Interviewer: The target is a bacterial secretin N-terminal domain-containing protein, possibly just one domain of it: ATRTFALRYENAAALVAVLRPMISPDNPISANPGNNTLVITDYADNLDRIARVIASVDTPAGMDTDVVKLQQGTAVDVAAMVS

The starting design is a 67-residue minibinder: SSSSSNRYRVFFLLYDENGEPVFLIVRRMKRREGESEKEFIRRAEEEGKREAEKRGAKKVNVFIFRQ

How does it sit?

Designer: Every structure and outcome here is a computed prediction, untested by experiment. The binder's second strand pairs backbone to backbone with the target's D64, D66, V68 and L70. Binder residues F11, L24, F63 and F65 gather around V18 on a target helix, and binder R9 forms a salt bridge with target E10.

Interviewer: The opening round is L24H, where the leucine touches target V18 and L70. What happens?

Designer: Predicted binding is much weaker, and no reliable pose emerges. Polar histidine probably suits these hydrophobic neighbours poorly.

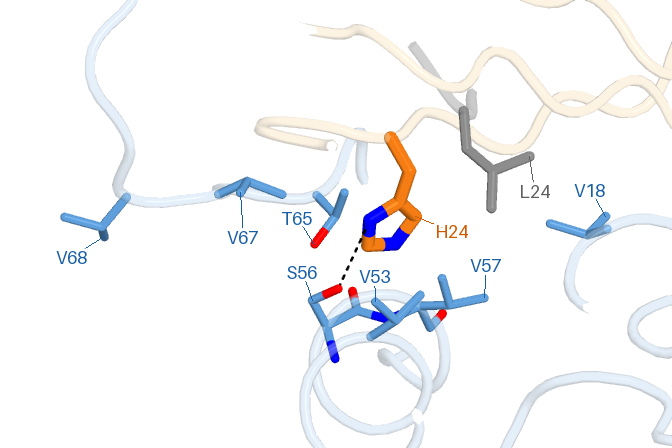
L24H near target V18 and V68, with the old side chain gray, the new one orange and target residues blue. These views use one predicted model apiece and draw its polar contacts as dashes; the text follows the consensus of the predictions, so the two can differ.

Interviewer: What about L24M with F11H, whose phenylalanine lies against target L15 and V18?

Designer: Again the prediction is much weaker binding, without a trustworthy pose. Either change could disturb the hydrophobic cluster.

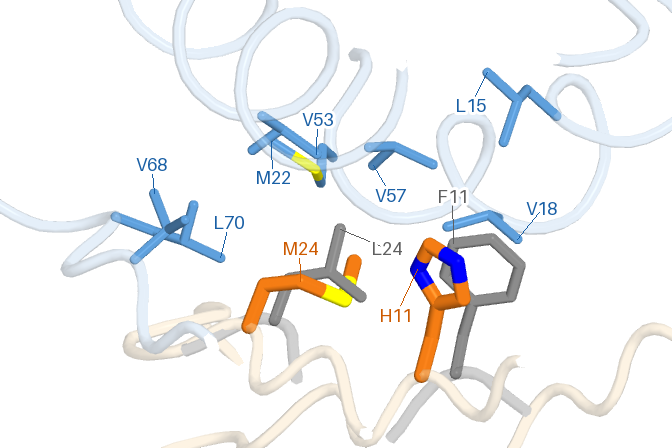
L24M and F11H near target L15, V18 and L70.

Interviewer: Next come P21H and V26F. The binder's loop proline only grazes the target, while the valine touches target V57.

Designer: Predicted binding is weaker. H21 hydrogen-bonds to the backbone of the target's own P21, and F26 rests against target V57 and D66. The ring may be too bulky, though the changes aren't separated.

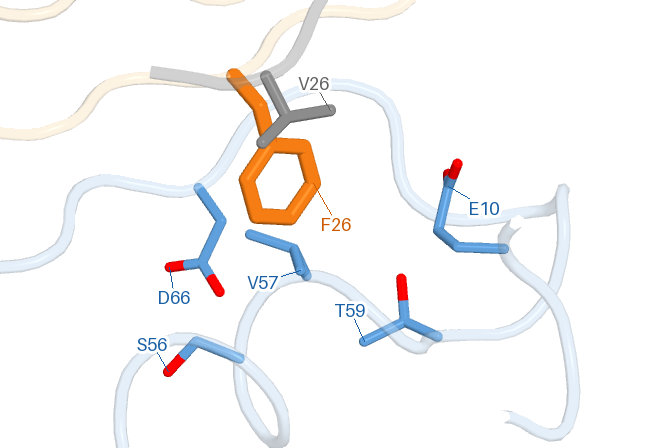
V26F near target V57 and D66.

Interviewer: And R28H with R55F? The first arginine touches target A61, the second target V67.

Designer: This pair gives stronger predicted binding and becomes the best design so far. H28 meets target G62, and F55 stays against V67. An aromatic ring plausibly suits that valine better than a charged side chain, but neither change can take sole credit.

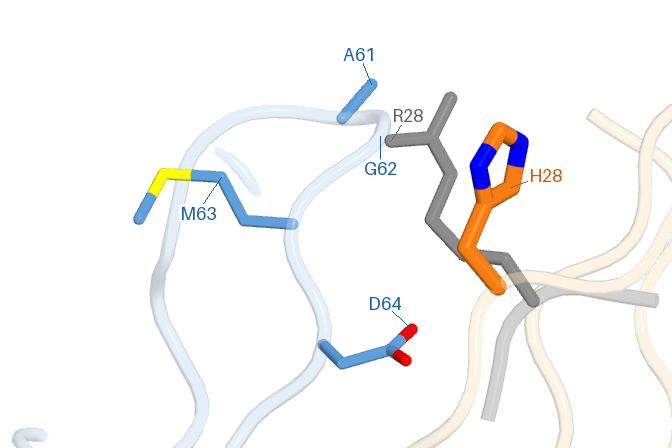
R28H near target A61, G62 and D64.

Interviewer: On that design, what does V26A do? The valine now contacts target V57 and T65.

Designer: Predicted binding strengthens, so it is kept. Alanine still reaches target V57, its backbone bond moves from T65 back to D66, and binder R27 regains a hydrogen bond to target T65. A small side chain seems to let the paired strands settle together.

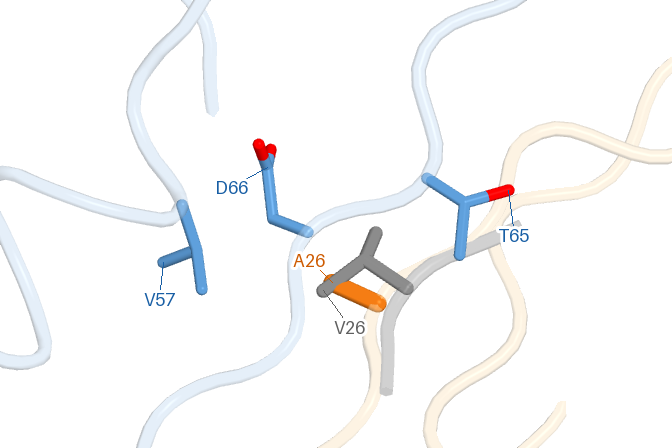
V26A near target V57, T65 and D66.

Interviewer: Now F11I with E20N. The phenylalanine spans target L15, V18 and V57; the glutamate has no regular partner.

Designer: Binding is predicted to be much weaker. I11 retains only target V18, which binder L24 loses, and N20 just brushes target Q71. The missing ring is the likelier cause, as isoleucine covers less surface.

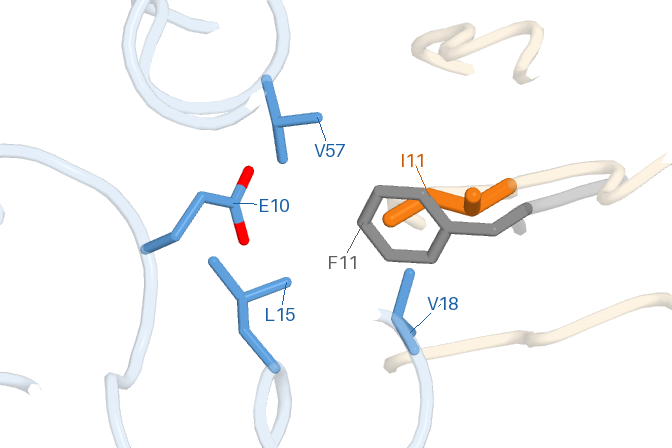
F11I near target L15, V18 and V57.

Interviewer: What of F63A, at a ring resting on target A17 and V18?

Designer: Predicted binding weakens sharply. Alanine hardly reaches target V18, and a new salt bridge from binder R9 to target D66 doesn't compensate. The ring's coverage of the helix appears important.

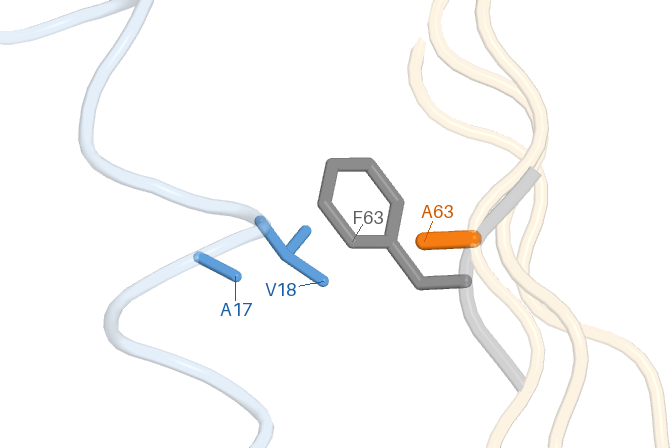
F63A near target A17 and V18.

Interviewer: Take F23R with F65I. F23 lies along target K69, and F65 against target A14 and V18.

Designer: The result is weaker predicted binding. R23 shifts to target V67, I65 keeps only A14, and binder A26 loses its backbone bond. A positive charge near the target's lysine could hurt, as could uncovering V18.

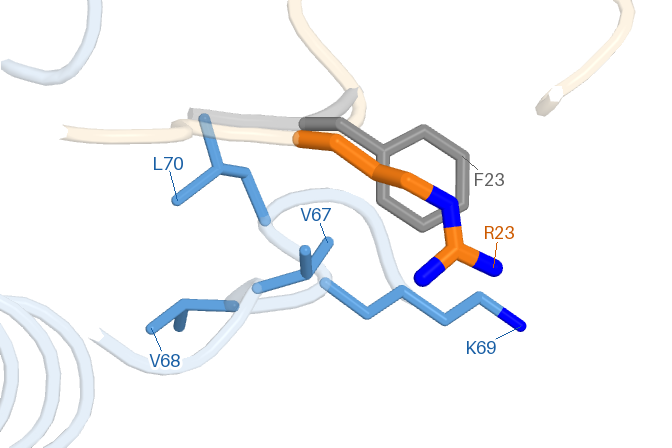
F23R near target V67 and K69.

Interviewer: This round combines E20L, L24M, F63L and F65M. Apart from E20, all the old residues touch target V18.

Designer: Predicted binding is far weaker, with no dependable placement. The replacements are all hydrophobic, which suggests shape matters too, but the culprit is uncertain.

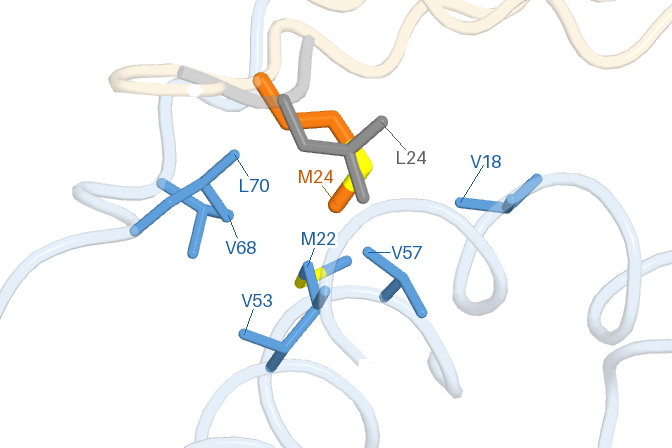
L24M near target V18, M22 and L70.

Interviewer: How about P21V, L24V, H28R and E45F? The proline skims the target, L24 touches its V18 and L70, H28 its A61, and E45 nothing consistently.

Designer: Together they weaken predicted binding. R28 gains salt bridges to target E10 and D64, V21 makes closer contact, and F45 finds no partner. But V24 trades target V18 and L70 for V53, a loss that may outweigh the gains.

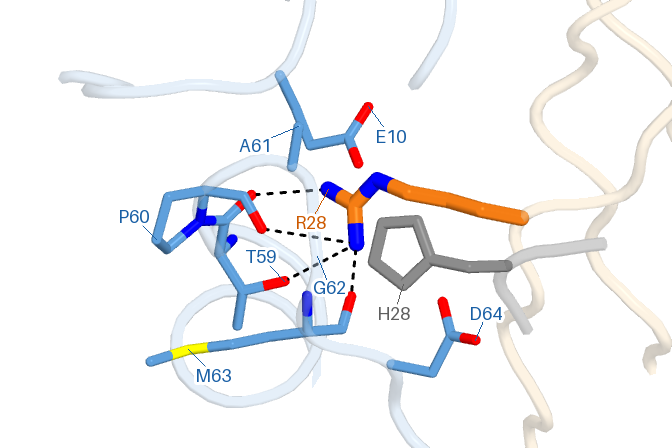
H28R near target E10, T59 and D64.

Interviewer: Then R7A, R9E, L24F and F65Y? R7 has no steady partner, R9 pairs with target E10, and the others flank target V18.

Designer: Much weaker binding is predicted, and the pose is unresolved. E9 would face a like charge, and the larger side chains might crowd the cluster; either could be responsible.

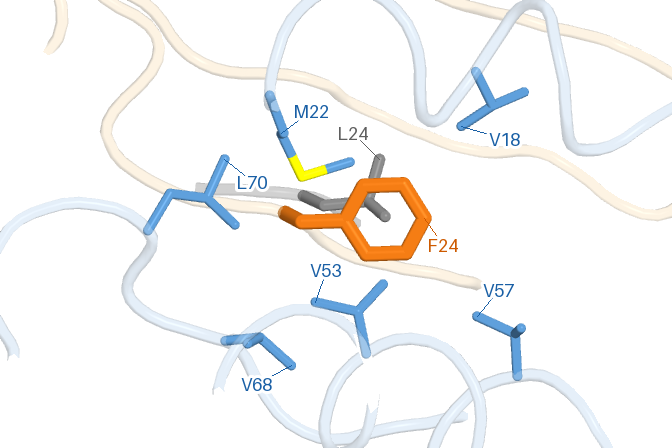
L24F near target V18, V53 and L70.

Interviewer: And K30R, where the lysine has no lasting target contact?

Designer: Predicted binding is essentially unchanged, so the lysine stays. Arginine keeps the charge and likewise finds no partner.

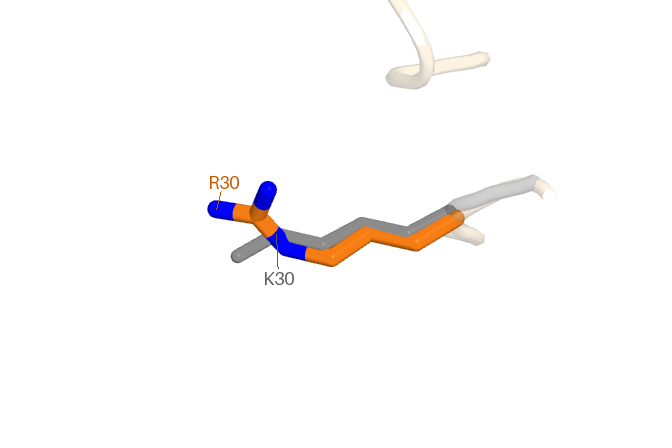
K30R, with no target residue close enough to show.

Interviewer: What about R7H with E20L? Neither old residue engages the target steadily.

Designer: Predicted binding stays about level, and neither is kept. H7 remains free, while L20 touches target Q71, apparently too peripheral a contact to matter.

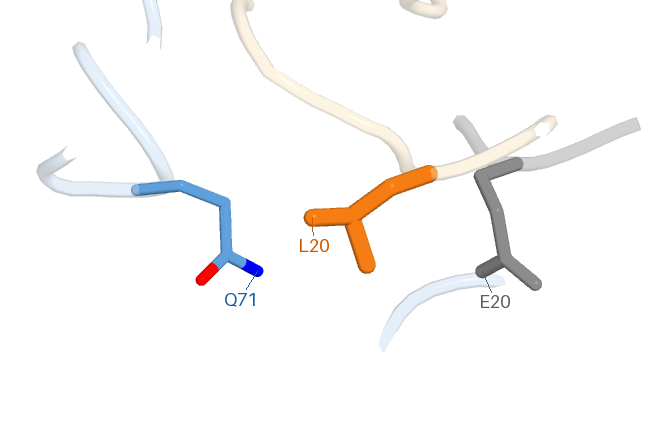
E20L near target Q71.

Interviewer: I25K replaces an isoleucine lying against target V67. How does it fare?

Designer: Binding comes out weaker in the prediction. Lysine forms a salt bridge with target D66, but the pose shifts and the backbone bonds to target V68 and L70 disappear. The charge pair seems to come at the expense of strand pairing.

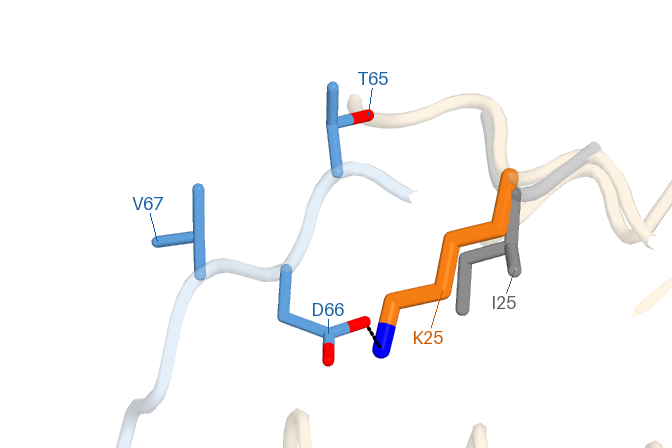
I25K near target D66 and V67, with the old binder overlaid on the new pose.

Interviewer: Now F23Y, H28R, K58A and K59R. F23 touches target K69, H28 touches target A61, and the lysines have no stable partners.

Designer: Predicted binding is stronger, making this the best design so far. Y23 stays along target K69, while A58 and R59 remain free. R28 hydrogen-bonds to the side chain of target T59 and the backbone of T59, P60 and M63. That grip on the loop is a plausible reason, though unisolated, and the same change appeared in a losing combination.

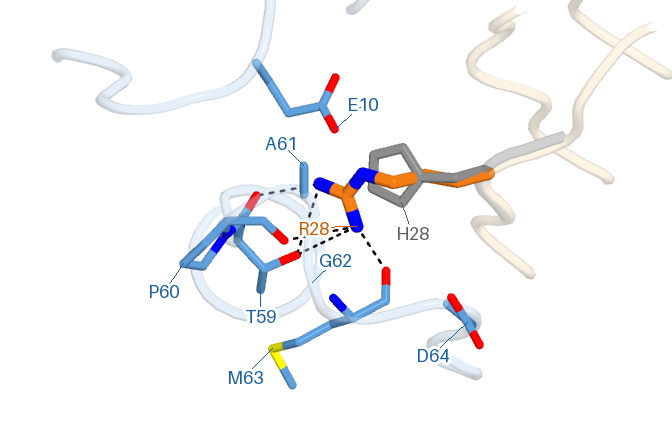
H28R near target T59, P60 and M63.

Interviewer: From there, what do R9K, Y23F, A26V and R28T do? The old residues meet target E10 and V57, K69, V57, and that loop, respectively.

Designer: They make predicted binding much weaker. K9 keeps the salt bridge but loses the bond to the target's V57 backbone, and F23 adds target V67. V26 loses its pairing with target D66, and T28 keeps only a bond to D64. Short reach at 28 and renewed bulk at 26 may both contribute.

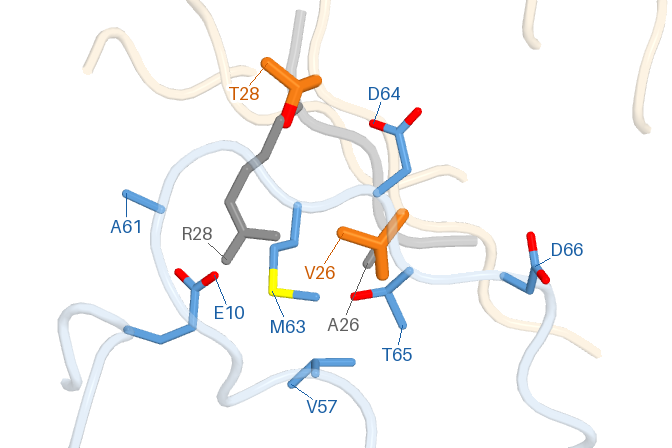
R28T and A26V near target V57, D64 and D66.

Interviewer: And P21M, where the binder's proline rests on the target's P21?

Designer: Predicted binding weakens. Methionine adds target M22 and L70, but binder F11, L13 and L24 lose target V57, P21 and V18, respectively. Every design replacing this proline fares worse despite added contacts, so it may hold the loop in a useful shape.

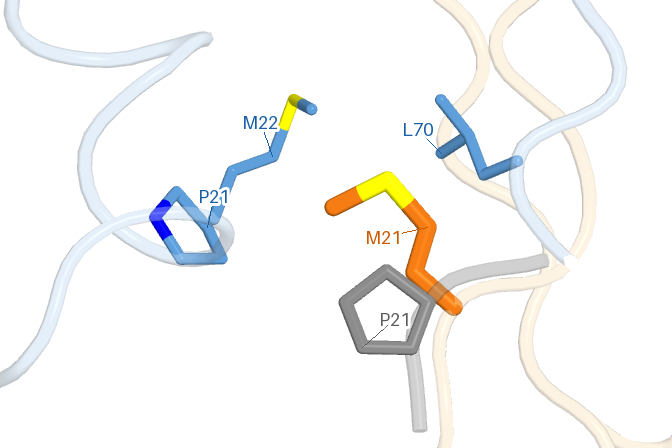
P21M near target P21, M22 and L70.

Interviewer: Which design is best overall?

Designer: The one carrying F23Y, V26A, R55F, K58A and K59R, with arginine restored at 28. Its predicted binding is much stronger than at the start, and its interface is modelled with confidence: SSSSSNRYRVFFLLYDENGEPVYLIARRMKRREGESEKEFIRRAEEEGKREAEKFGAARVNVFIFRQ

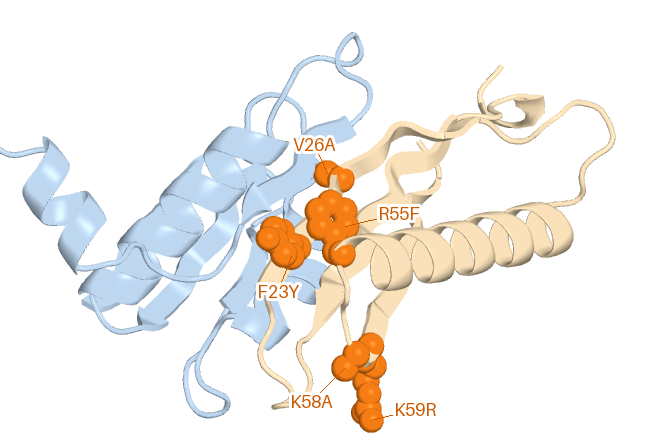
The final complex, with the target pale blue, the binder pale orange and side chains that differ from the start as orange spheres.

Interviewer: So what does this target want from a binder?

Designer: The predictions favor a strand paired with the target's D64 to L70 stretch, beside a hydrophobic cluster around its V18. In the binder, that means phenylalanines at 11, 63 and 65 and leucine at 24, although only 24 and 63 are changed alone. They also favor small alanine at 26, isoleucine at 25 against target V67, and proline at 21.

With less certainty, they favor aromatic rings at binder positions 23 and 55, and arginines at 9 and 28 reaching the target's E10 and its T59 to M63 loop. Avoid polar or smaller residues in the cluster, bulk at 26, and new salt bridges or edge contacts that cost strand pairing or coverage of target V18.